A tryptophan sits on one of the helices of a nucleotidyltransferase domain-containing protein from an unclassified Halogeometricum, with a tyrosine as its neighbor. A 91-residue minibinder is modelled against this patch and the surrounding helices and loops. Every structure and effect described here comes from prediction, with nothing measured.

The target sequence, possibly one domain of the protein: MTGKSGKSPEEIAEITGGDIEEIRAAFESVRIIRAPENTDTEDIATHVRSIAARNDLTLDKVIVYGSVARQEATSESDVDLVVVSADFVDVGFHERAGGIYWEWDTDRYPVPDLIALTPEEFEQRRMREGDVVQIAAQQGLHF

The starting binder: MKPLFDKEEVSLIALAHLSGELRPNSRILVAEVSRSKVGKLKGQVFIVVVYDPDDDDYLVRTVYPNKNGRAIIRPDRDLEANEKDVLAALR

This is the structural model for those sequences.
């Protein structure tokens, strides 16, 4: 369990001068969905591919790795994903995945943690010792 | 349909998520990153930088709004490798 040692909404309101009700709403908006209904890796991969297809994004690879792929996930685990697409070429790294996060079904599937790469970036990083992408390529489930 | 997030809402979400990391002198900087050129995807992305002037240090998080009104905050481990790109996005 990740312990939270942070400030209360009341403390934040005092520090910032902000509206307590807006701050309380913000605390609810960071809530992670607990005990997701479906941790099946094939269904998760299908989910991300369906989001991409509806949005004219072609995914060359989908790799599920980490604790969900190893069947070691807890109710608080994220699902770790690498997605690879030529459509990410000339798109800044932080500008690639936002739509996938926007459309993700947070009621059904674990919260995603996406690494979105071009094919060239994927090949370079999978060959780099100690890179998480190498771990994903070697140990993950490819869809 | 839920209205899109603005910088003030993201700042409050960042405050809630990072409340244990804040000090009285902490500064929070929020920028919406352009999301052009990825198919028809329309998701917002925000970069949040929490600056601690006492240590001259900062934390970076990426905030991804979700259509059900929640936000997904990505750990900054991978973002540390891309700090230059993140800071450039804040200009």
């Amino acid at each position: 369990m990740t312990g939270k040692s942070g400030k209360s909404p009341e403390e934040i309101a005092e520090i910032t001068g902000g509206d307590i009700e807006e701050i309380r709403a913000a605390f609810e908006s960071v809530r992670i969905i607990r005990a997701p209904e479906n941790t099946d890796t094939e269904d998760i991969a299908t989910h991300v591919r369906s989001i991409a297809a509806r949005n004219d994004l072609t995914l060359d690879k989908v790799i599920v790795y980490g604790s969900v792929a190893r069947q070691e996930a807890t109710s608080e685990s994220d699902v770790d994903l690498v997605v690879v697409s030529a459509d990410f070429v000339d798109v800044g790294f932080h500008e690639r995945a936002g739509g996938i996060y926007w459309e993700w079904d947070t009621d059904r599937y674990p919260v995603p943690d996406l690494i979105a790469l071009t094919p060239e970036e994927f090949e370079q990083r999978r060959m780099r010792e100690g890179d998480v992408v190498q771990i994903a390529a070697q140990q993950g489930l490819h869809f | 349909m839920k209205p899109l997030f603005d910088k003030e809402e993201v700042s409050l979400i960042a405050l809630a998520h990072l409340s244990g990391e804040l000090r009285p002198n902490s500064r929070i900087l929020v920028a919406e990153v352009s999301r052009s050129k990825v198919g028809k995807l329309k998701g917002q992305v925000f970069i949040v930088v929490v600056y601690d002037p006492d240590d001259d240090d900062y934390l970076v998080r990426t905030v991804y709004p979700n259509k059900n009104g929640r936000a997904i905050i990505r750990p900054d481990r991978d973002l540390e490798a891309n700090e230059k790109d993140v800071l450039a996005a804040l200009r």

Substitutions are always in the binder, and each mutant is made from, and compared with, the best design so far.

## Tyr64 and Ala71

What happens with Tyr64 to Met and Ala71 to Asn? The strand residue Tyr64 rests on the target's Gly98 and Tyr101, while Ala71 forms a backbone hydrogen bond with target Ser29.

The mutant ranks worse. Met64 keeps Tyr101 but loses Gly98, and Asn71 only grazes Ser29. Either loss could be responsible.

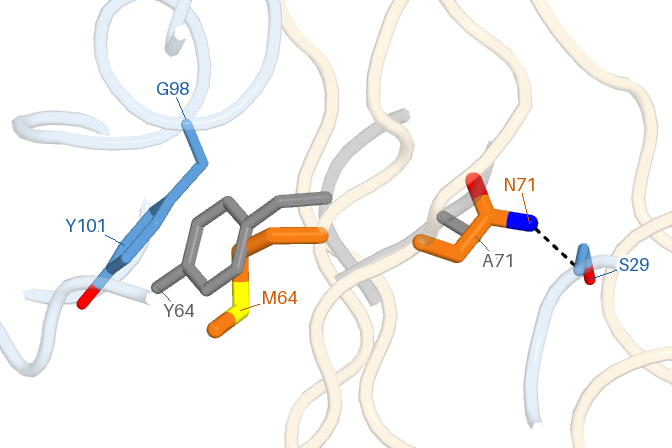
Tyr64 to Met and Ala71 to Asn near target Ser29, Gly98 and Tyr101, with old side chains gray, new ones orange and target residues blue. The close-ups each come from a single predicted structure, whose polar contacts are dashed; the text counts only contacts that most of the models share.

## Thr62 and Arg74

How do Thr62 to Val and Arg74 to Gln fare? On adjacent-numbered strands, Thr62 brushes the target's His94 and Arg74 forms a salt bridge with its Asp113.

Predicted affinity increases, and both substitutions are kept. Val62 remains peripheral, but Gln74 lies against target Tyr101 and Asp113 and hydrogen-bonds to target Asp78 and the Pro112 backbone. A shorter, neutral amide may fit this spot better, though it is not tested alone.

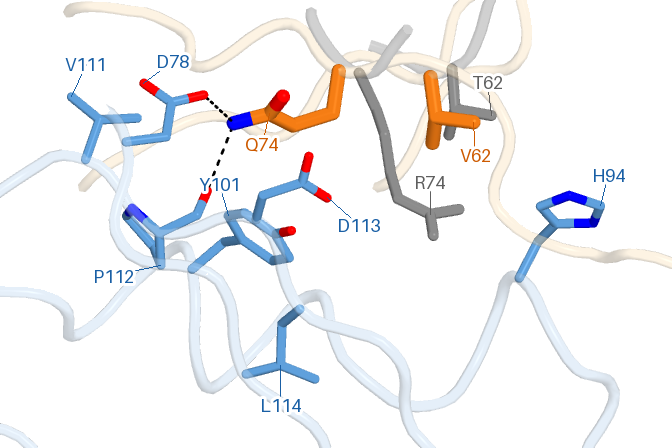
Arg74 to Gln and Thr62 to Val, with target Asp78, His94, Tyr101, Pro112 and Asp113.

## Ala16, Asn66 and Arg70

What about Ala16 to Arg, Asn66 to His and Arg70 to Phe? Ala16, in the first helix, nestles against target Ala26 and Phe27. Asn66 hydrogen-bonds to the target backbone at Tyr101, Trp102 and Trp104, and Arg70 skims the stretch around target Arg31.

The predicted loss is large, and the model cannot place the binder reliably. Arginine may crowd the helix contact, or histidine may fail to reproduce the amide's hydrogen bonds.

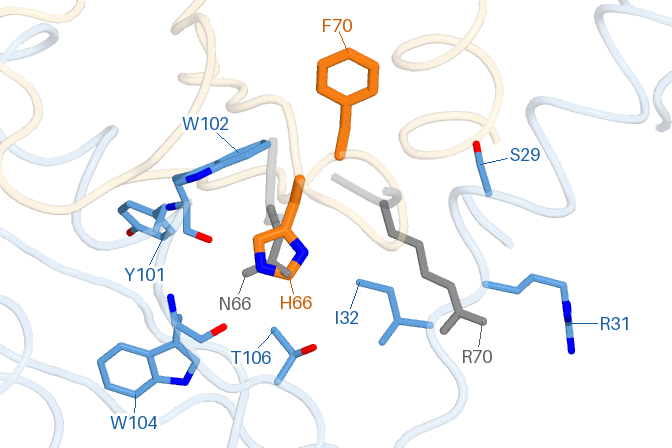
Asn66 to His and Arg70 to Phe, overlaid on the earlier pose near target Arg31, Tyr101, Trp102 and Trp104.

## Leu22, Gly39 and Tyr64

Where do Leu22 to Ala, Gly39 to Tyr and Tyr64 to Lys lead? In the loops, Leu22's backbone bonds to target Lys7, and Gly39 sits lightly by target Asn55 and Asp56. Tyr64 covers the target's Gly98 and Tyr101.

This mutant scores far below the best design so far, with no dependable binding arrangement. Lysine is plausibly a poor stand-in for a packed ring, and the loop may need glycine's flexibility.

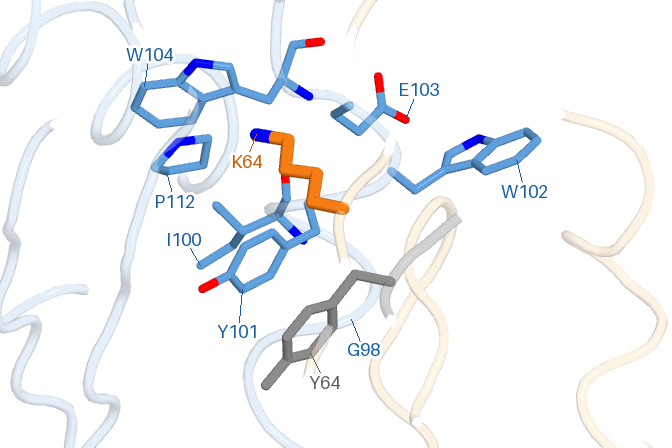
Tyr64 to Lys, overlaid on the earlier pose beside target Gly98, Tyr101 and Trp102.

## Lys2, Leu12 and Leu22

What follows from Lys2 to Asp, Leu12 to Val and Leu22 to Gly? Lys2, near the N-terminus, leans on target Trp102, the helical Leu12 meets target Glu22, and Leu22 has its backbone bond to target Lys7.

The predicted effect is strongly negative, and the binder shifts. Asp2 leaves Trp102, Val12 moves to target Ile23, and Gly22 loses its hold. Valine and glycine favor helices less than leucine does, which might unsettle this region.

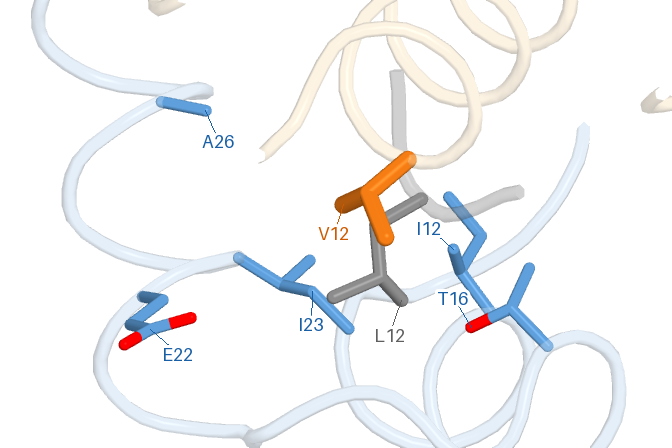
Leu12 to Val among target Ile12, Glu22, Ile23 and Ala26.

## Tyr64 and Glu80

How does the binder respond to Tyr64 to Leu with Glu80 to Trp? Tyr64 lies over target Gly98 and Tyr101, and the loop residue Glu80 pairs with target Arg128.

Predicted affinity decreases sharply, leaving the placement uncertain. Leucine lacks tyrosine's flat face and tryptophan cannot form a salt bridge, so both are suspects.

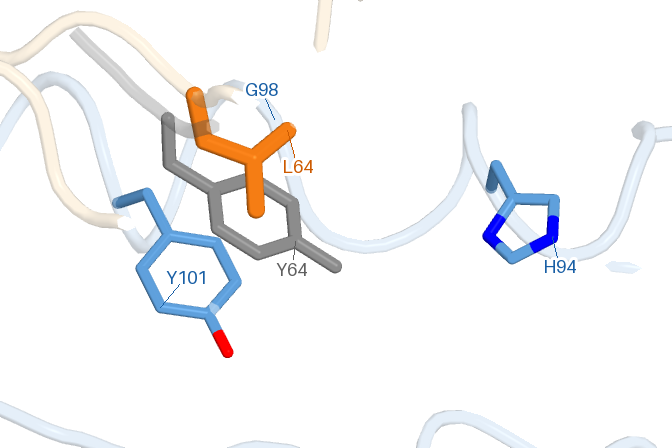
Tyr64 to Leu near target His94, Gly98 and Tyr101.

## Arg23, Pro24 and Gly43

What do Arg23 to Leu, Pro24 to Ala and Gly43 to Leu do? The two loop residues just reach target Ile15, and Gly43, on a strand, grazes target Gly98, Gly99 and Trp102.

The result is a predicted loss. Leu43 does settle against Trp102, but Leu23 and Ala24 make no lasting contact, and binder Lys40 stops packing against target Asp56. The added bulk may nudge its neighbors out of place.

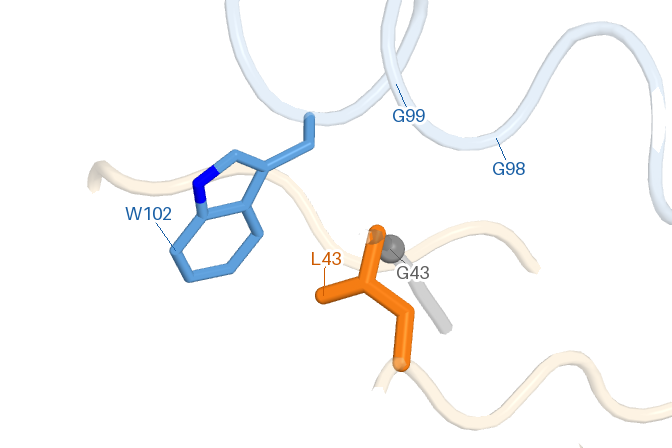
Gly43 to Leu beside target Gly98, Gly99 and Trp102.

## His17, Asp76 and Arg77

What comes of His17 to Ala, Asp76 to Ala and Arg77 to His? The helical His17 brushes target Val30. In a loop, Asp76 hydrogen-bonds to target His94, while Arg77 lies on target Phe93 and Ile115 and forms a salt bridge with Asp113.

The mutant ranks about the same and is set aside. Ala17 packs against Val30, and His77 keeps the hydrophobic contacts while hydrogen-bonding to Asp113. Ala76 gives up its bond to His94, so gains and losses may cancel.

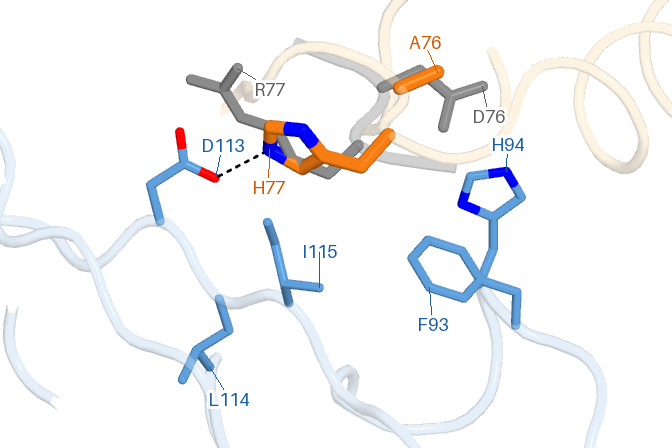
Arg77 to His and Asp76 to Ala, with target Phe93, His94, Asp113 and Ile115.

## Lys42 and Arg77

And if Arg77 to His comes with Lys42 to Arg? The strand residue Lys42 skims target Gly99 and Trp102. Arg77 contacts target Phe93, Ile115 and Asp113, and its backbone bonds to Arg125.

This pair ranks better and is carried forward. Arg42 stays at the margin, while His77 retains all those partners and binder Arg70 gains a salt bridge with target Asp107. A ring that both packs and hydrogen-bonds may suit this mixed patch, though Arg42 could also contribute.

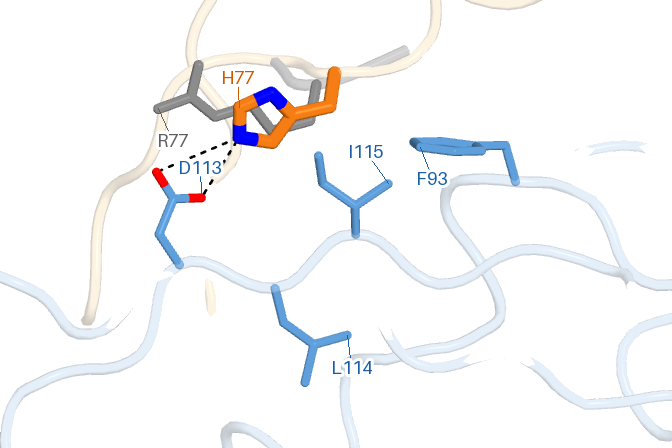
Arg77 to His against target Phe93, Asp113 and Ile115.

## Arg70, Gln74 and Asp78

What is the effect of Arg70 to Phe, Gln74 to Arg and Asp78 to Val? Arg70 pairs with target Asp107, and Gln74 bonds to target Asp78 and the Pro112 backbone. The binder's own Asp78, in a loop, rests on target Phe93 and His94.

A large predicted loss follows, without a trustworthy pose. The starting design docks with arginine at position 74, so that substitution alone seems an unlikely explanation. Phe70 has now featured in two such collapses, though never by itself.

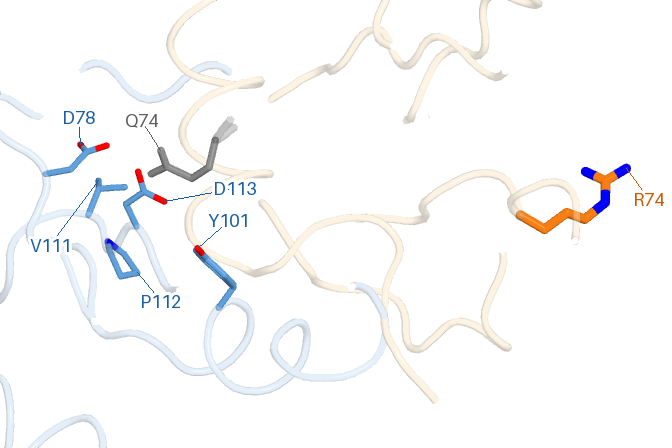
Gln74 to Arg, overlaid on the earlier pose near target Asp78, Tyr101, Pro112 and Asp113.

## Met1 and Gly39

How do Met1 to Val and Gly39 to Arg play out? The terminal Met1 touches target Trp102, and Gly39 lies in the loop near target Asn55 and Asp56.

Predicted affinity decreases. Val1 still reaches Trp102, but Arg39 finds no stable partner, and binder Val38 next door loses target Phe88 and Val91. As with tyrosine here, a large side chain may distort the loop.

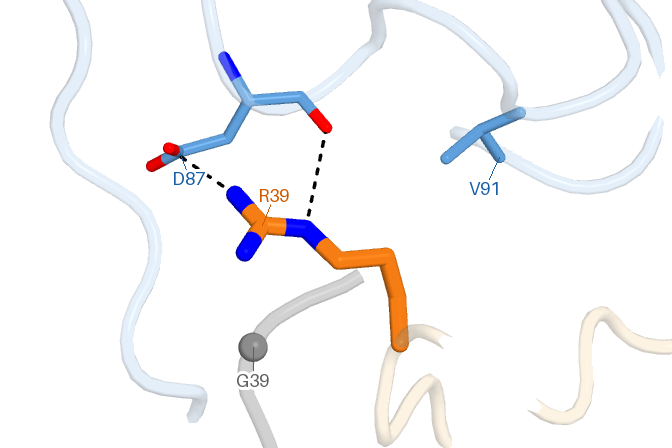
Gly39 to Arg near target Asp87 and Val91, with the old binder overlaid on the new pose.

## Ala16 and Leu41

What changes with Ala16 to Val and Leu41 to Ala? Ala16 faces target Ala26 and Phe27, while the strand residue Leu41 sits among target Asn55, Leu57, Gly99 and Ile100.

The predicted effect is roughly neutral, and neither is kept. Val16 adds target Val30 to its contacts. Ala41 loses leucine's packing but touches target Glu103 and bonds to Asn55 through its backbone, which may compensate.

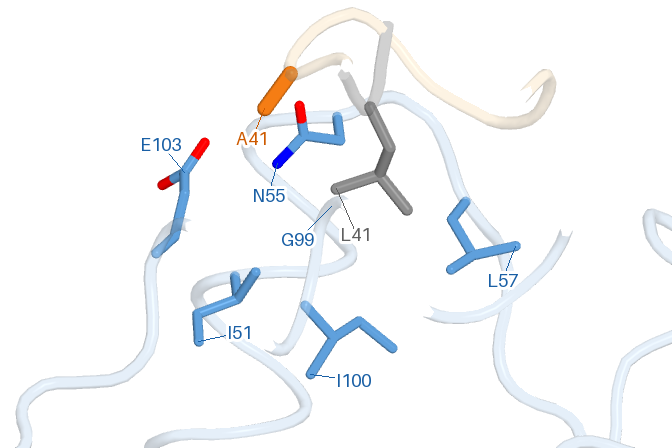
Leu41 to Ala among target Asn55, Leu57, Gly99, Ile100 and Glu103.

## Ser34, Leu41 and Tyr64

What if Leu41 to Ala joins Ser34 to Ala and Tyr64 to His? All lie on strands: Ser34 grazes target Glu95, Leu41 fills the space by target Leu57 and Ile100, and Tyr64 meets target Tyr101.

The mutant scores below the best design so far. His64 still contacts Tyr101, but Ala41 makes only glancing contacts, and both position 34 and binder Ser36 lose Glu95. Thinner packing is a possible cause, with no single culprit.

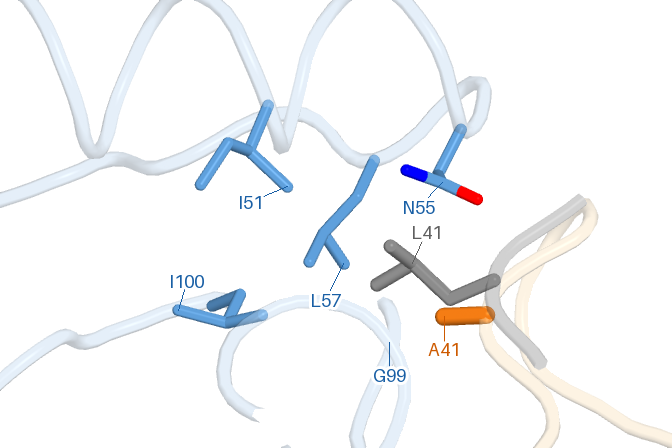
Leu41 to Ala beside target Asn55, Leu57, Gly99 and Ile100.

## Glu8 and Gln44

How does Glu8 to Ser fare alongside Gln44 to Glu? Glu8, in the first helix, sits near the like-charged target Glu22, and the strand residue Gln44 brushes target Gly98.

The predicted effect is negative, even though the apparent repulsion is gone. Neither new residue holds a target contact, and the contacts offer no clear explanation.

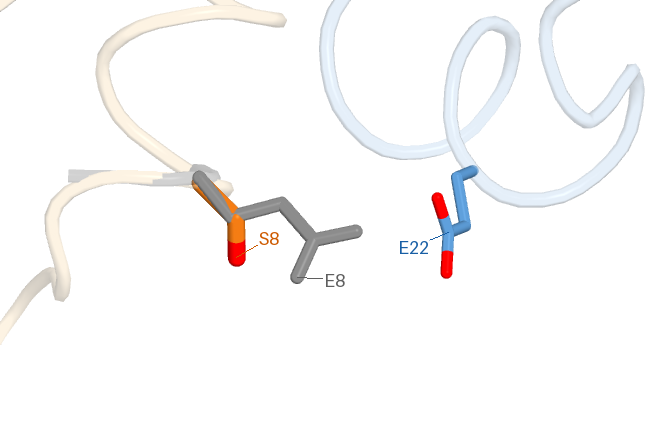
Glu8 to Ser near target Glu22.

## His17, Arg35 and Val45

What about His17 to Glu, Arg35 to Glu and Val45 to Phe? His17 grazes target Val30. On the strands, Arg35 has no regular partner and Val45 only just reaches target His94 and Gly98.

Here there is a predicted gain, and all three are kept. Phe45 packs against target His94 and Glu95, and binder Ser36 gains hydrogen bonds to the target backbone at Glu95 and Gly98. Both glutamates make only light contact. The ring probably fills space that valine leaves open, though its share is not isolated.

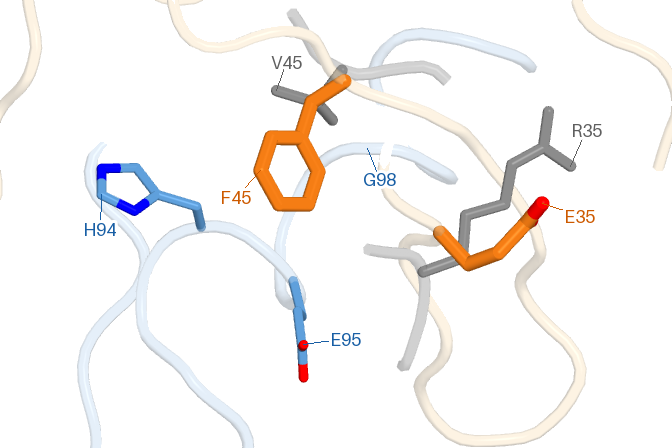
Val45 to Phe and Arg35 to Glu, with target His94, Glu95 and Gly98.

## Ile13, Asp76 and Asn82

What results from Ile13 to Ala, Asp76 to Ala and Asn82 to Val? Ile13 packs against target Ala26 and Val30, Asp76 bonds to target His94, and Asn82, in the second helix, has no steady partner.

The mutant ranks far worse. Ala13 hardly reaches its former partners, and Ala76 and Val82 only skim His94. Since Ala76 appeared earlier in a neutral mutant, the lost isoleucine packing is the likelier cause.

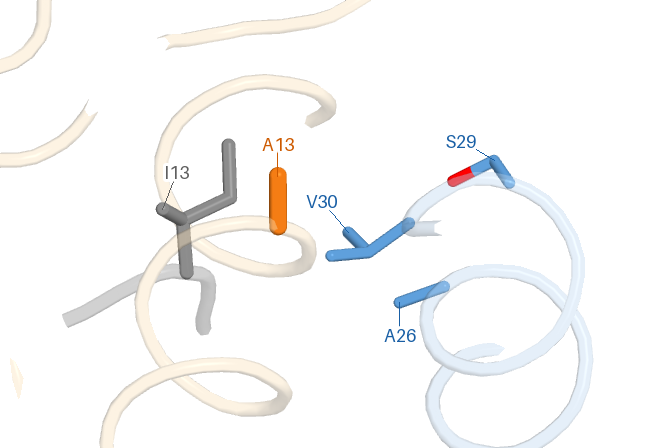
Ile13 to Ala facing target Ala26, Ser29 and Val30.

## What the predictions favor

The best design overall adds Glu17, Glu35, Arg42, Phe45, Val62, Gln74 and His77 to the starting binder. It ranks far better than the start, and its interface is predicted with confidence.

Its sequence: MKPLFDKEEVSLIALAELSGELRPNSRILVAEVSESKVGKLRGQFFIVVVYDPDDDDYLVRVVYPNKNGRAIIQPDHDLEANEKDVLAALR

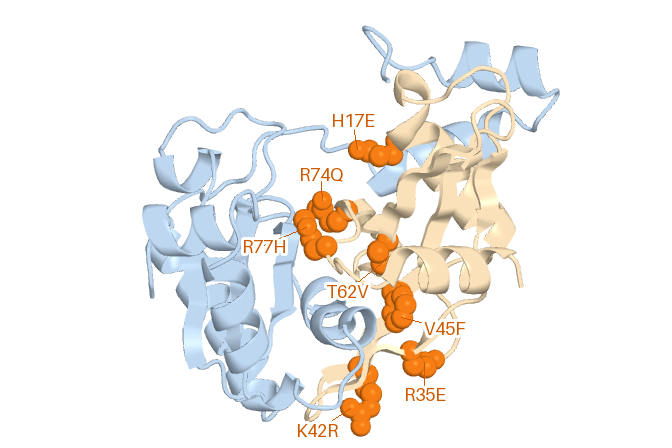
The final complex, with the target pale blue, the binder pale orange and side chains that differ from the start as orange spheres.

Substitutions always came in groups, so preferences at single positions are inferences. Along the target helix bearing Trp102, the predictions favor aromatic rings at binder positions 45 and 64, against His94 and Tyr101, and asparagine at 66 to bond with the backbone. Around target Asp113, they favor glutamine at 74 and histidine at 77, which combine packing with hydrogen bonds. Facing target Ala26, Phe27 and Val30, they favor a sizeable hydrophobic residue at 13 and a small one at 16.

The predictions argue against replacing Tyr64, putting bulky residues at Gly39 or phenylalanine at 70, and trimming Leu22 or Ile13. They also give no support to removing Glu8 simply because a like charge lies nearby.